Scientist: A tyrosine on one strand of the target lies against the binder's second helix. The target is a carboxypeptidase-like regulatory domain-containing protein from Seonamhaeicola maritimus, and the binder is a 66-residue minibinder.

Target sequence: MKNFLFILVTLVTYSTFGQGFGSVVGTLGDAEENNAPLVYAHVKIKETGVTTQSDLSGVFQFELLNEGTYTLQLSFAGYESKELKINVASNKITEIKSSLGASSISFADLIALESTASREEKENSTEDN

Starting binder: SLEELEEMLENLRRQLERVKEFREKVKEAGLPGSEVVLEMLDRPIRMMERAIMELEEEIERARRAQ

Colleague: That tyrosine is target Y40, met by binder M47, M48 and A51. The binder's first helix faces target V39, F76 and the acidic D30, E32 and E33. Every structure and binding effect here is computed, not measured.

Scientist: With the starting binder as the incumbent, predict the consequence of R18I+F22Q for target engagement.

Colleague: Probably far weaker engagement, with no reliable pose. In the first helix, binder R18 forms salt bridges with target D30 and E33 and hydrogen-bonds to Y79, while binder F22 rests on target G78. Isoleucine removes the charge and glutamine the ring, but this trial cannot apportion the blame.

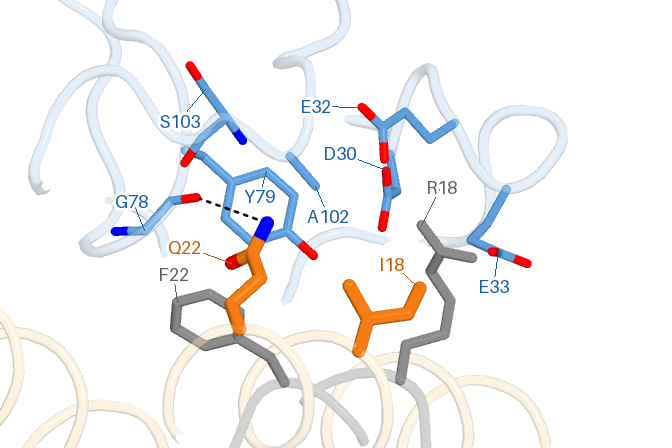
R18I+F22Q near target D30, E33, G78 and Y79, with old side chains gray, new ones orange and target residues blue. Throughout, dashed lines are the polar contacts of just the one model drawn; some don't hold up in repeat predictions, and the text doesn't count them.

Scientist: Does R18M alone compromise binding relative to the incumbent?

Colleague: Yes, it is predicted to, and the pose is uncertain. Methionine is long and flexible like arginine but cannot form salt bridges, so reach alone seems insufficient.

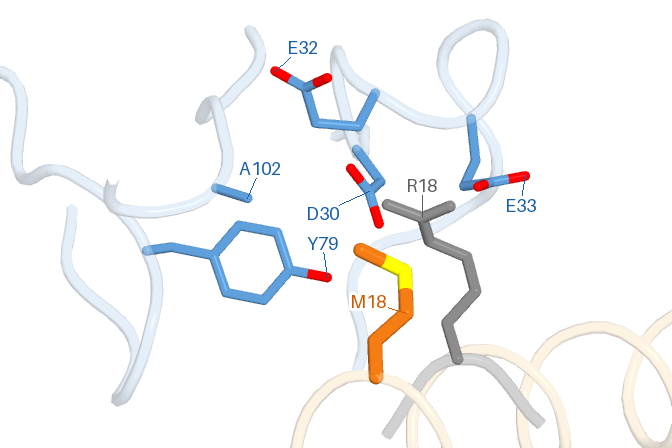
R18M beside target D30, E32, E33 and Y79.

Scientist: Would F22Y be considered an affinity-maturing mutation?

Colleague: No, predicted affinity stays flat. Tyrosine keeps the ring against target G78 and also touches target F107, without evident benefit. F22 stays.

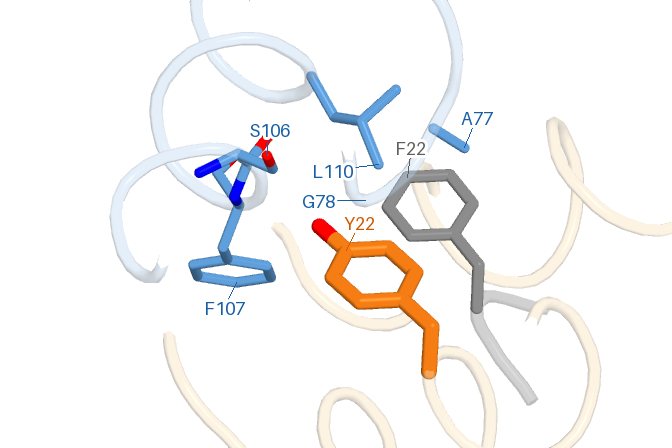
F22Y near target G78 and F107.

Scientist: Is the R18L variant predicted to bind more strongly?

Colleague: No, it is predicted to bind far more weakly, and no dependable pose emerges. Leucine suits a helix, but presumably leaves target D30 and E33 without their charged partner.

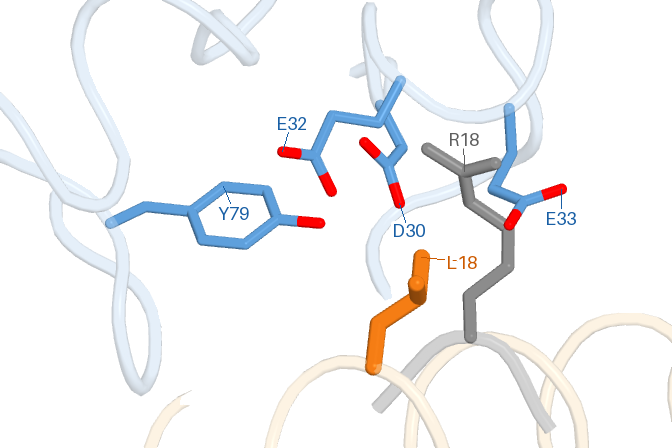
R18L facing target D30, E32, E33 and Y79.

Scientist: I'm tempted to drop K25R+L31I from the panel. Would that mean missing a better binder?

Colleague: No, modelled binding is about the same. Binder K25 only grazes target F107, and arginine finds no lasting partner. In the binder's loop, isoleucine keeps L31's contact with target L110 but loses F107, which suggests that contact is dispensable.

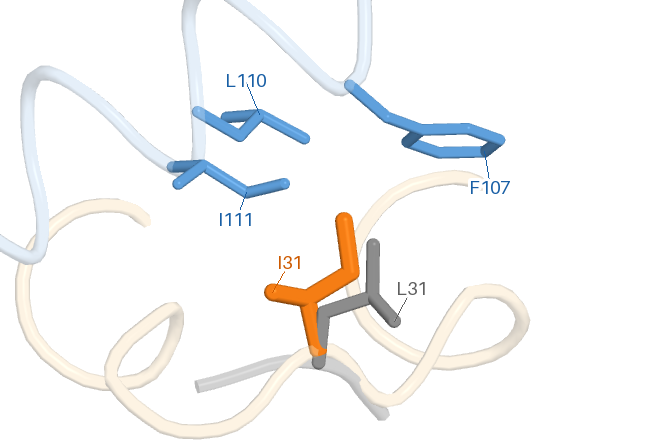
L31I near target F107 and L110, with the old binder laid onto the new pose.

Scientist: What should M8R+R14A do to engagement?

Colleague: Probably weaken it greatly, leaving no trustworthy pose. Both sit in the first helix. Alanine removes binder R14's salt bridge to target E33, and arginine puts a charge where M8 brushes target L56 and S57. Either could be responsible.

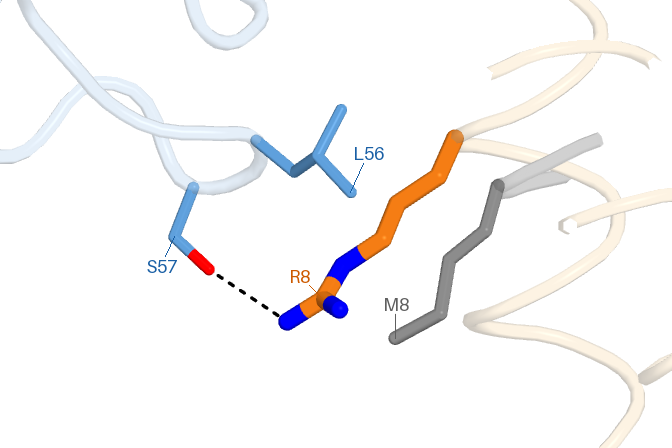
M8R beside target L56 and S57.

Scientist: Does L12V+R46A compromise binding?

Colleague: No, it is a predicted improvement and becomes the incumbent. Binder L12 packs against target V39, whereas the shorter valine only skims V39 and L56. Position 46, in the second helix, has no persistent contact before or after. The pose shifts and binder R18 loses its bridge to target D30, so the contacts don't explain the gain.

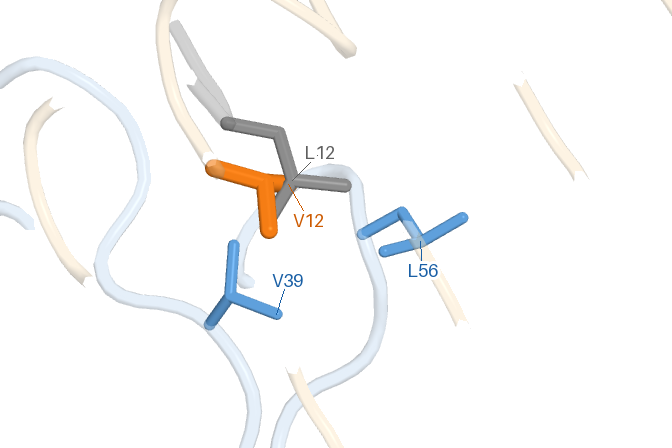
L12V near target V39 and L56.

Scientist: Would L41F count as affinity maturation?

Colleague: Yes, predicted affinity rises, and F41 is carried forward. In the second helix, leucine touches target A77, while phenylalanine covers both A77 and G78. Such small residues leave the loop's backbone accessible, which plausibly suits a broad, flat ring.

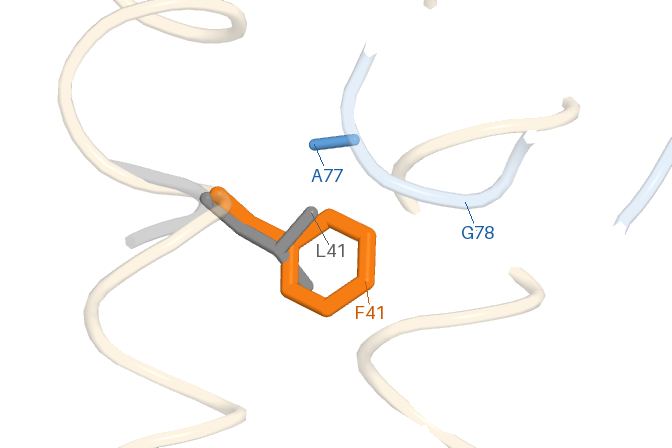
L41F against target A77 and G78.

Scientist: Is F41V+A51I predicted to bind more strongly?

Colleague: No, far more weakly in the model. Valine loses the hold on target A77 and G78, while isoleucine meets target Y40 as alanine does. Binder Q15 and R18 gain contacts, to no avail. Losing the ring is a likely cause, though extra bulk at 51 may contribute.

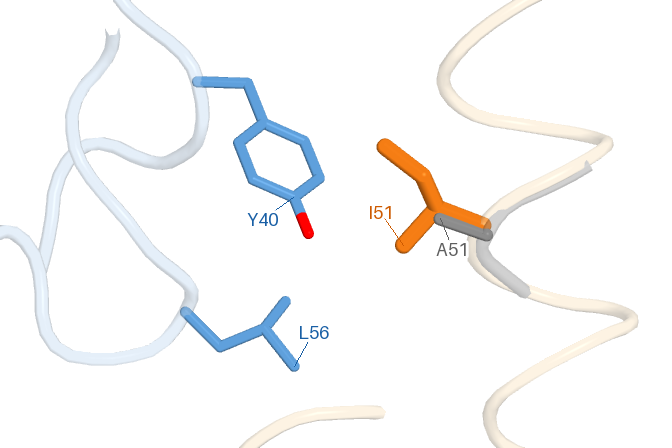
A51I near target Y40 and L56, with the old binder laid onto the new pose.

Scientist: Would dropping R18H mean missing a better binder?

Colleague: No, drop it; predicted binding declines. Histidine still lies against target E33, but a hydrogen bond replaces the salt bridge. The pose shifts, and binder R14 picks up a bridge to target D30. That apparently cannot make up for a shorter, mostly neutral side chain at 18.

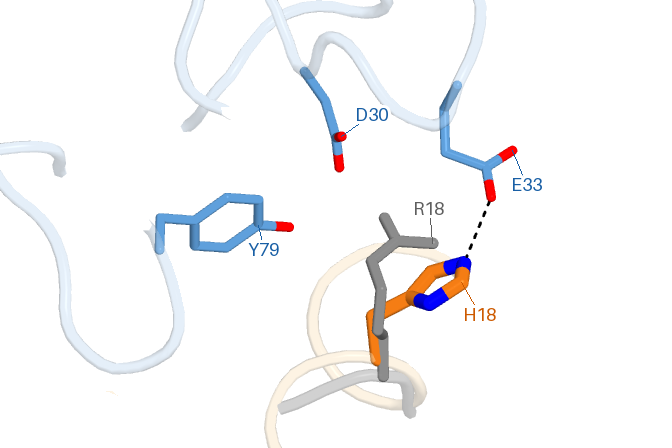
R18H near target D30, E33 and Y79.

Scientist: Predict the consequence of P32N+P44Y.

Colleague: Probably weaker engagement. In the binder's loop, asparagine just reaches target I111, where proline has no stable contact. In the second helix, P44 touches target F76, and tyrosine adds Y40, A77 and a hydrogen bond to H42. Yet binder F41 loses target G78 and binder A51 loses target Y40, so the new ring may displace useful packing. Removing prolines could also alter the backbone.

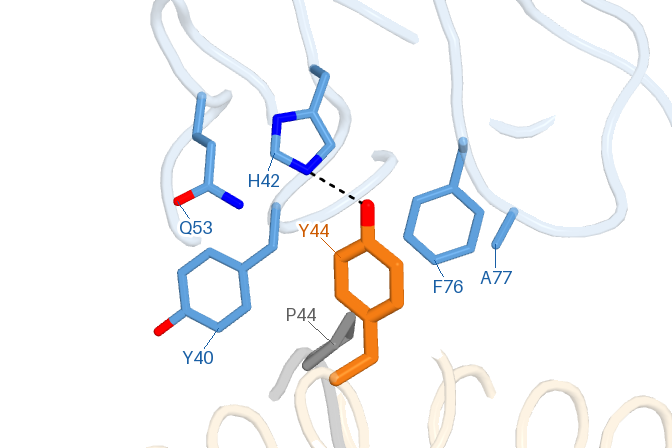
P44Y among target Y40, H42, F76 and A77, with the old binder laid onto the new pose.

Scientist: Does V26Y+M47Q compromise binding relative to the incumbent?

Colleague: No, it improves predicted binding, and this is the new incumbent. Glutamine keeps M47's packing on target Y40, and its amide adds a hydrogen bond to target Q53. Neither residue at binder position 26, in the first helix, holds a contact here. The new bond is an appealing explanation, but the pose shifts and neither mutation is isolated.

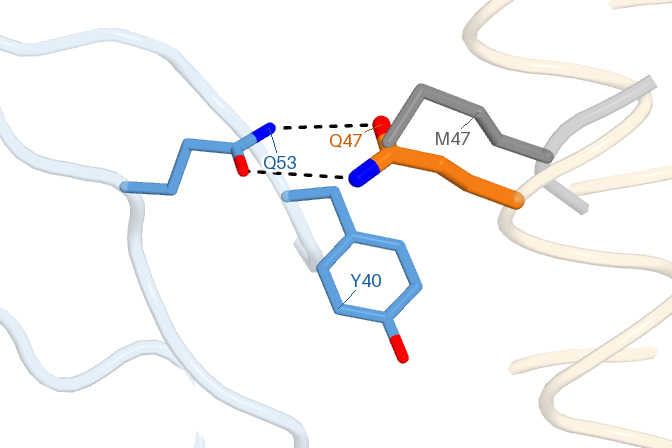
M47Q beside target Y40 and Q53.

Scientist: Would R14L+L55Y mature affinity?

Colleague: No, predicted affinity erodes sharply, and the pose becomes unreliable. Leucine cannot keep binder R14's bridge to target E33, and tyrosine may be too bulky where binder L55, in the second helix, meets target L56. Both trials removing R14 fare badly, though each carries another mutation.

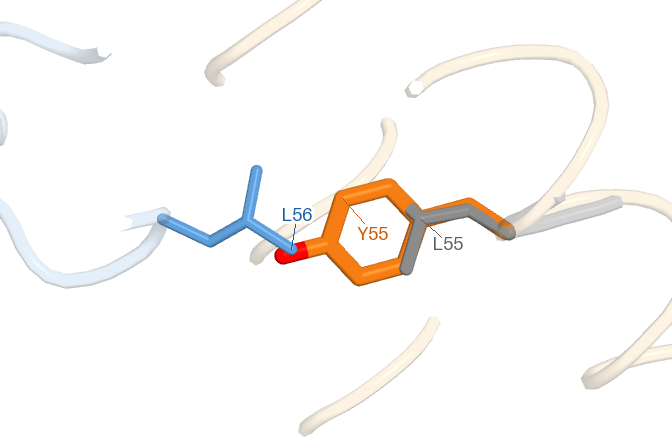
L55Y near target L56, with the variant laid onto the earlier design's pose.

Scientist: On this incumbent, is F22Y predicted to bind more strongly?

Colleague: No, it appears comparable. Either ring now rests on target G78, Y79 and A102, so the hydroxyl seems to add nothing.

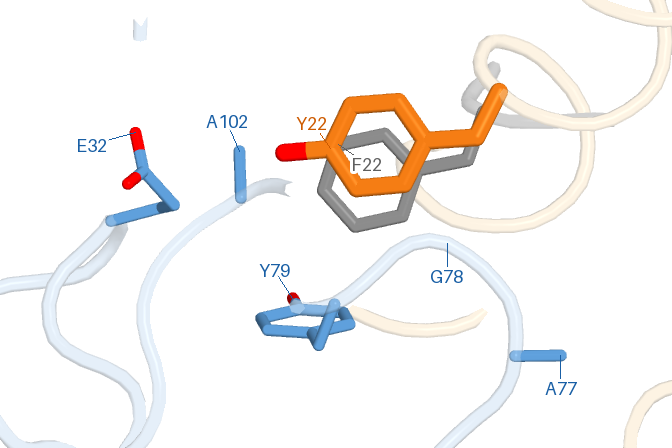
F22Y against target G78, Y79 and A102.

Scientist: I'm tempted to drop F22Y+M48F. Would I miss a better binder?

Colleague: No, predicted binding falls steeply. Y22 keeps the same partners. In the second helix, M48 touches target Y40, and phenylalanine adds V39 and F76, but the pose shifts and binder R18 loses the bridge to target D30 that this incumbent has regained. Since F22Y alone is neutral, M48F is the likely cause.

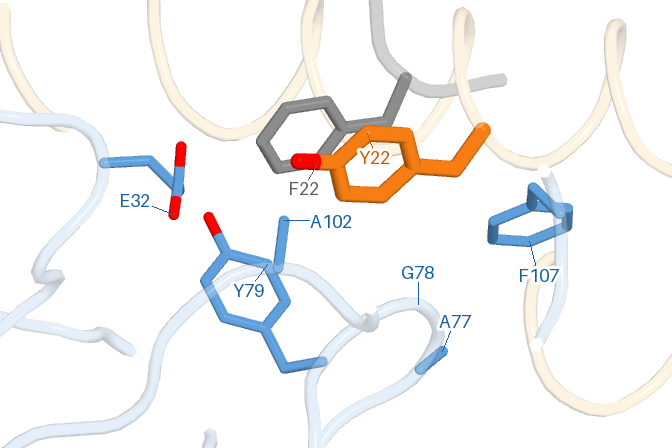
F22Y near target G78, Y79 and A102.

Scientist: What does F22Y+L31Y do to engagement?

Colleague: Probably nothing much. Y22 again matches phenylalanine's contacts, and Y31 reaches target A108 from the loop, where L31 now has no steady partner. Binder R18 trades packing on target E33 for a hydrogen bond to the backbone of target E32. The incumbent stands.

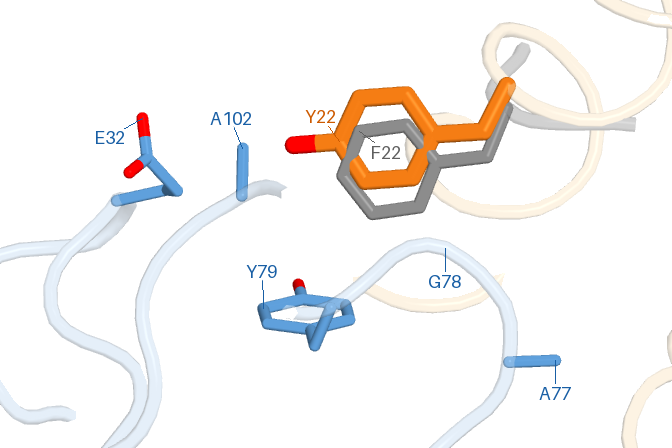
F22Y beside target E32, G78, Y79 and A102.

Scientist: Does K25E+M48F compromise binding?

Colleague: Yes, severely, by prediction. Binder position 25 stays clear of the target with either charge. F48 again spreads over target V39, Y40 and F76, and binder R18 again loses target D30. The repetition suggests that a rigid ring fits worse here than flexible methionine, despite touching more.

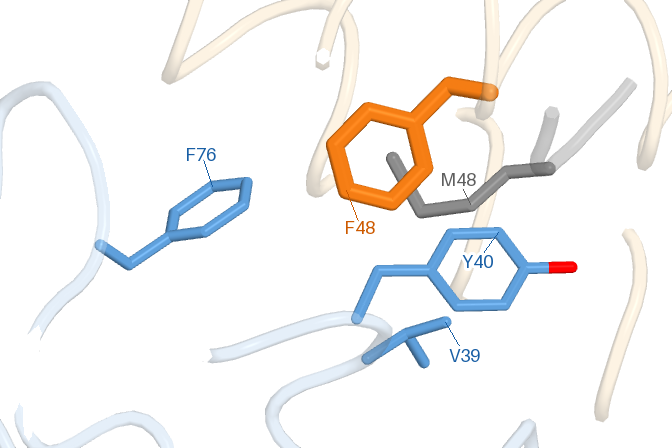
M48F against target V39, Y40 and F76.

Scientist: Would M40V+F41I be considered affinity-maturing?

Colleague: No, it erodes predicted affinity. Valine loses binder M40's light touch on target A77, and isoleucine keeps A77 but not G78. The pose shifts, and binder F22 leaves target Y79 and A102. This fits a preference for a ring at 41, though M40V may share the blame.

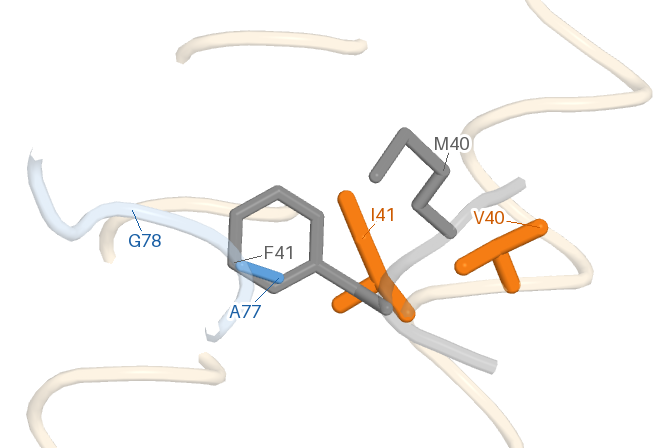
M40V+F41I near target A77 and G78.

Scientist: Which design is best overall?

Colleague: The one carrying L12V+V26Y+L41F+R46A+M47Q. It is predicted to bind far better than the start, with a confidently modelled interface.

Final binder: SLEELEEMLENVRRQLERVKEFREKYKEAGLPGSEVVLEMFDRPIAQMERAIMELEEEIERARRAQ

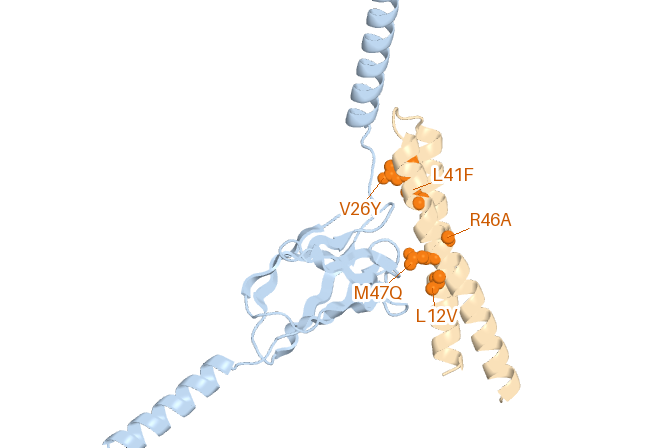
The final complex, with the target pale blue, the binder pale orange and the side chains that differ from the start as orange spheres.

Scientist: So what does this target want from a binder?

Colleague: The predictions favor arginine at binder position 18, and probably 14, facing target D30 and E33. They favor aromatic rings over the target's A77 to Y79 loop: phenylalanine at 41, and phenylalanine or tyrosine at 22. Around target Y40, the best design has flexible M48, small A51 and Q47, whose amide reaches target Q53. It also retains untested hydrogen bonds from binder N11 and Q15 to the backbone of target P37 and V39.

The predictions argue against neutral residues at 18, phenylalanine at 48 and, less certainly, branched aliphatic residues at 41 or tyrosine at 44 or 55. Extra contacts alone are a poor guide, especially when they cost existing salt bridges or packing.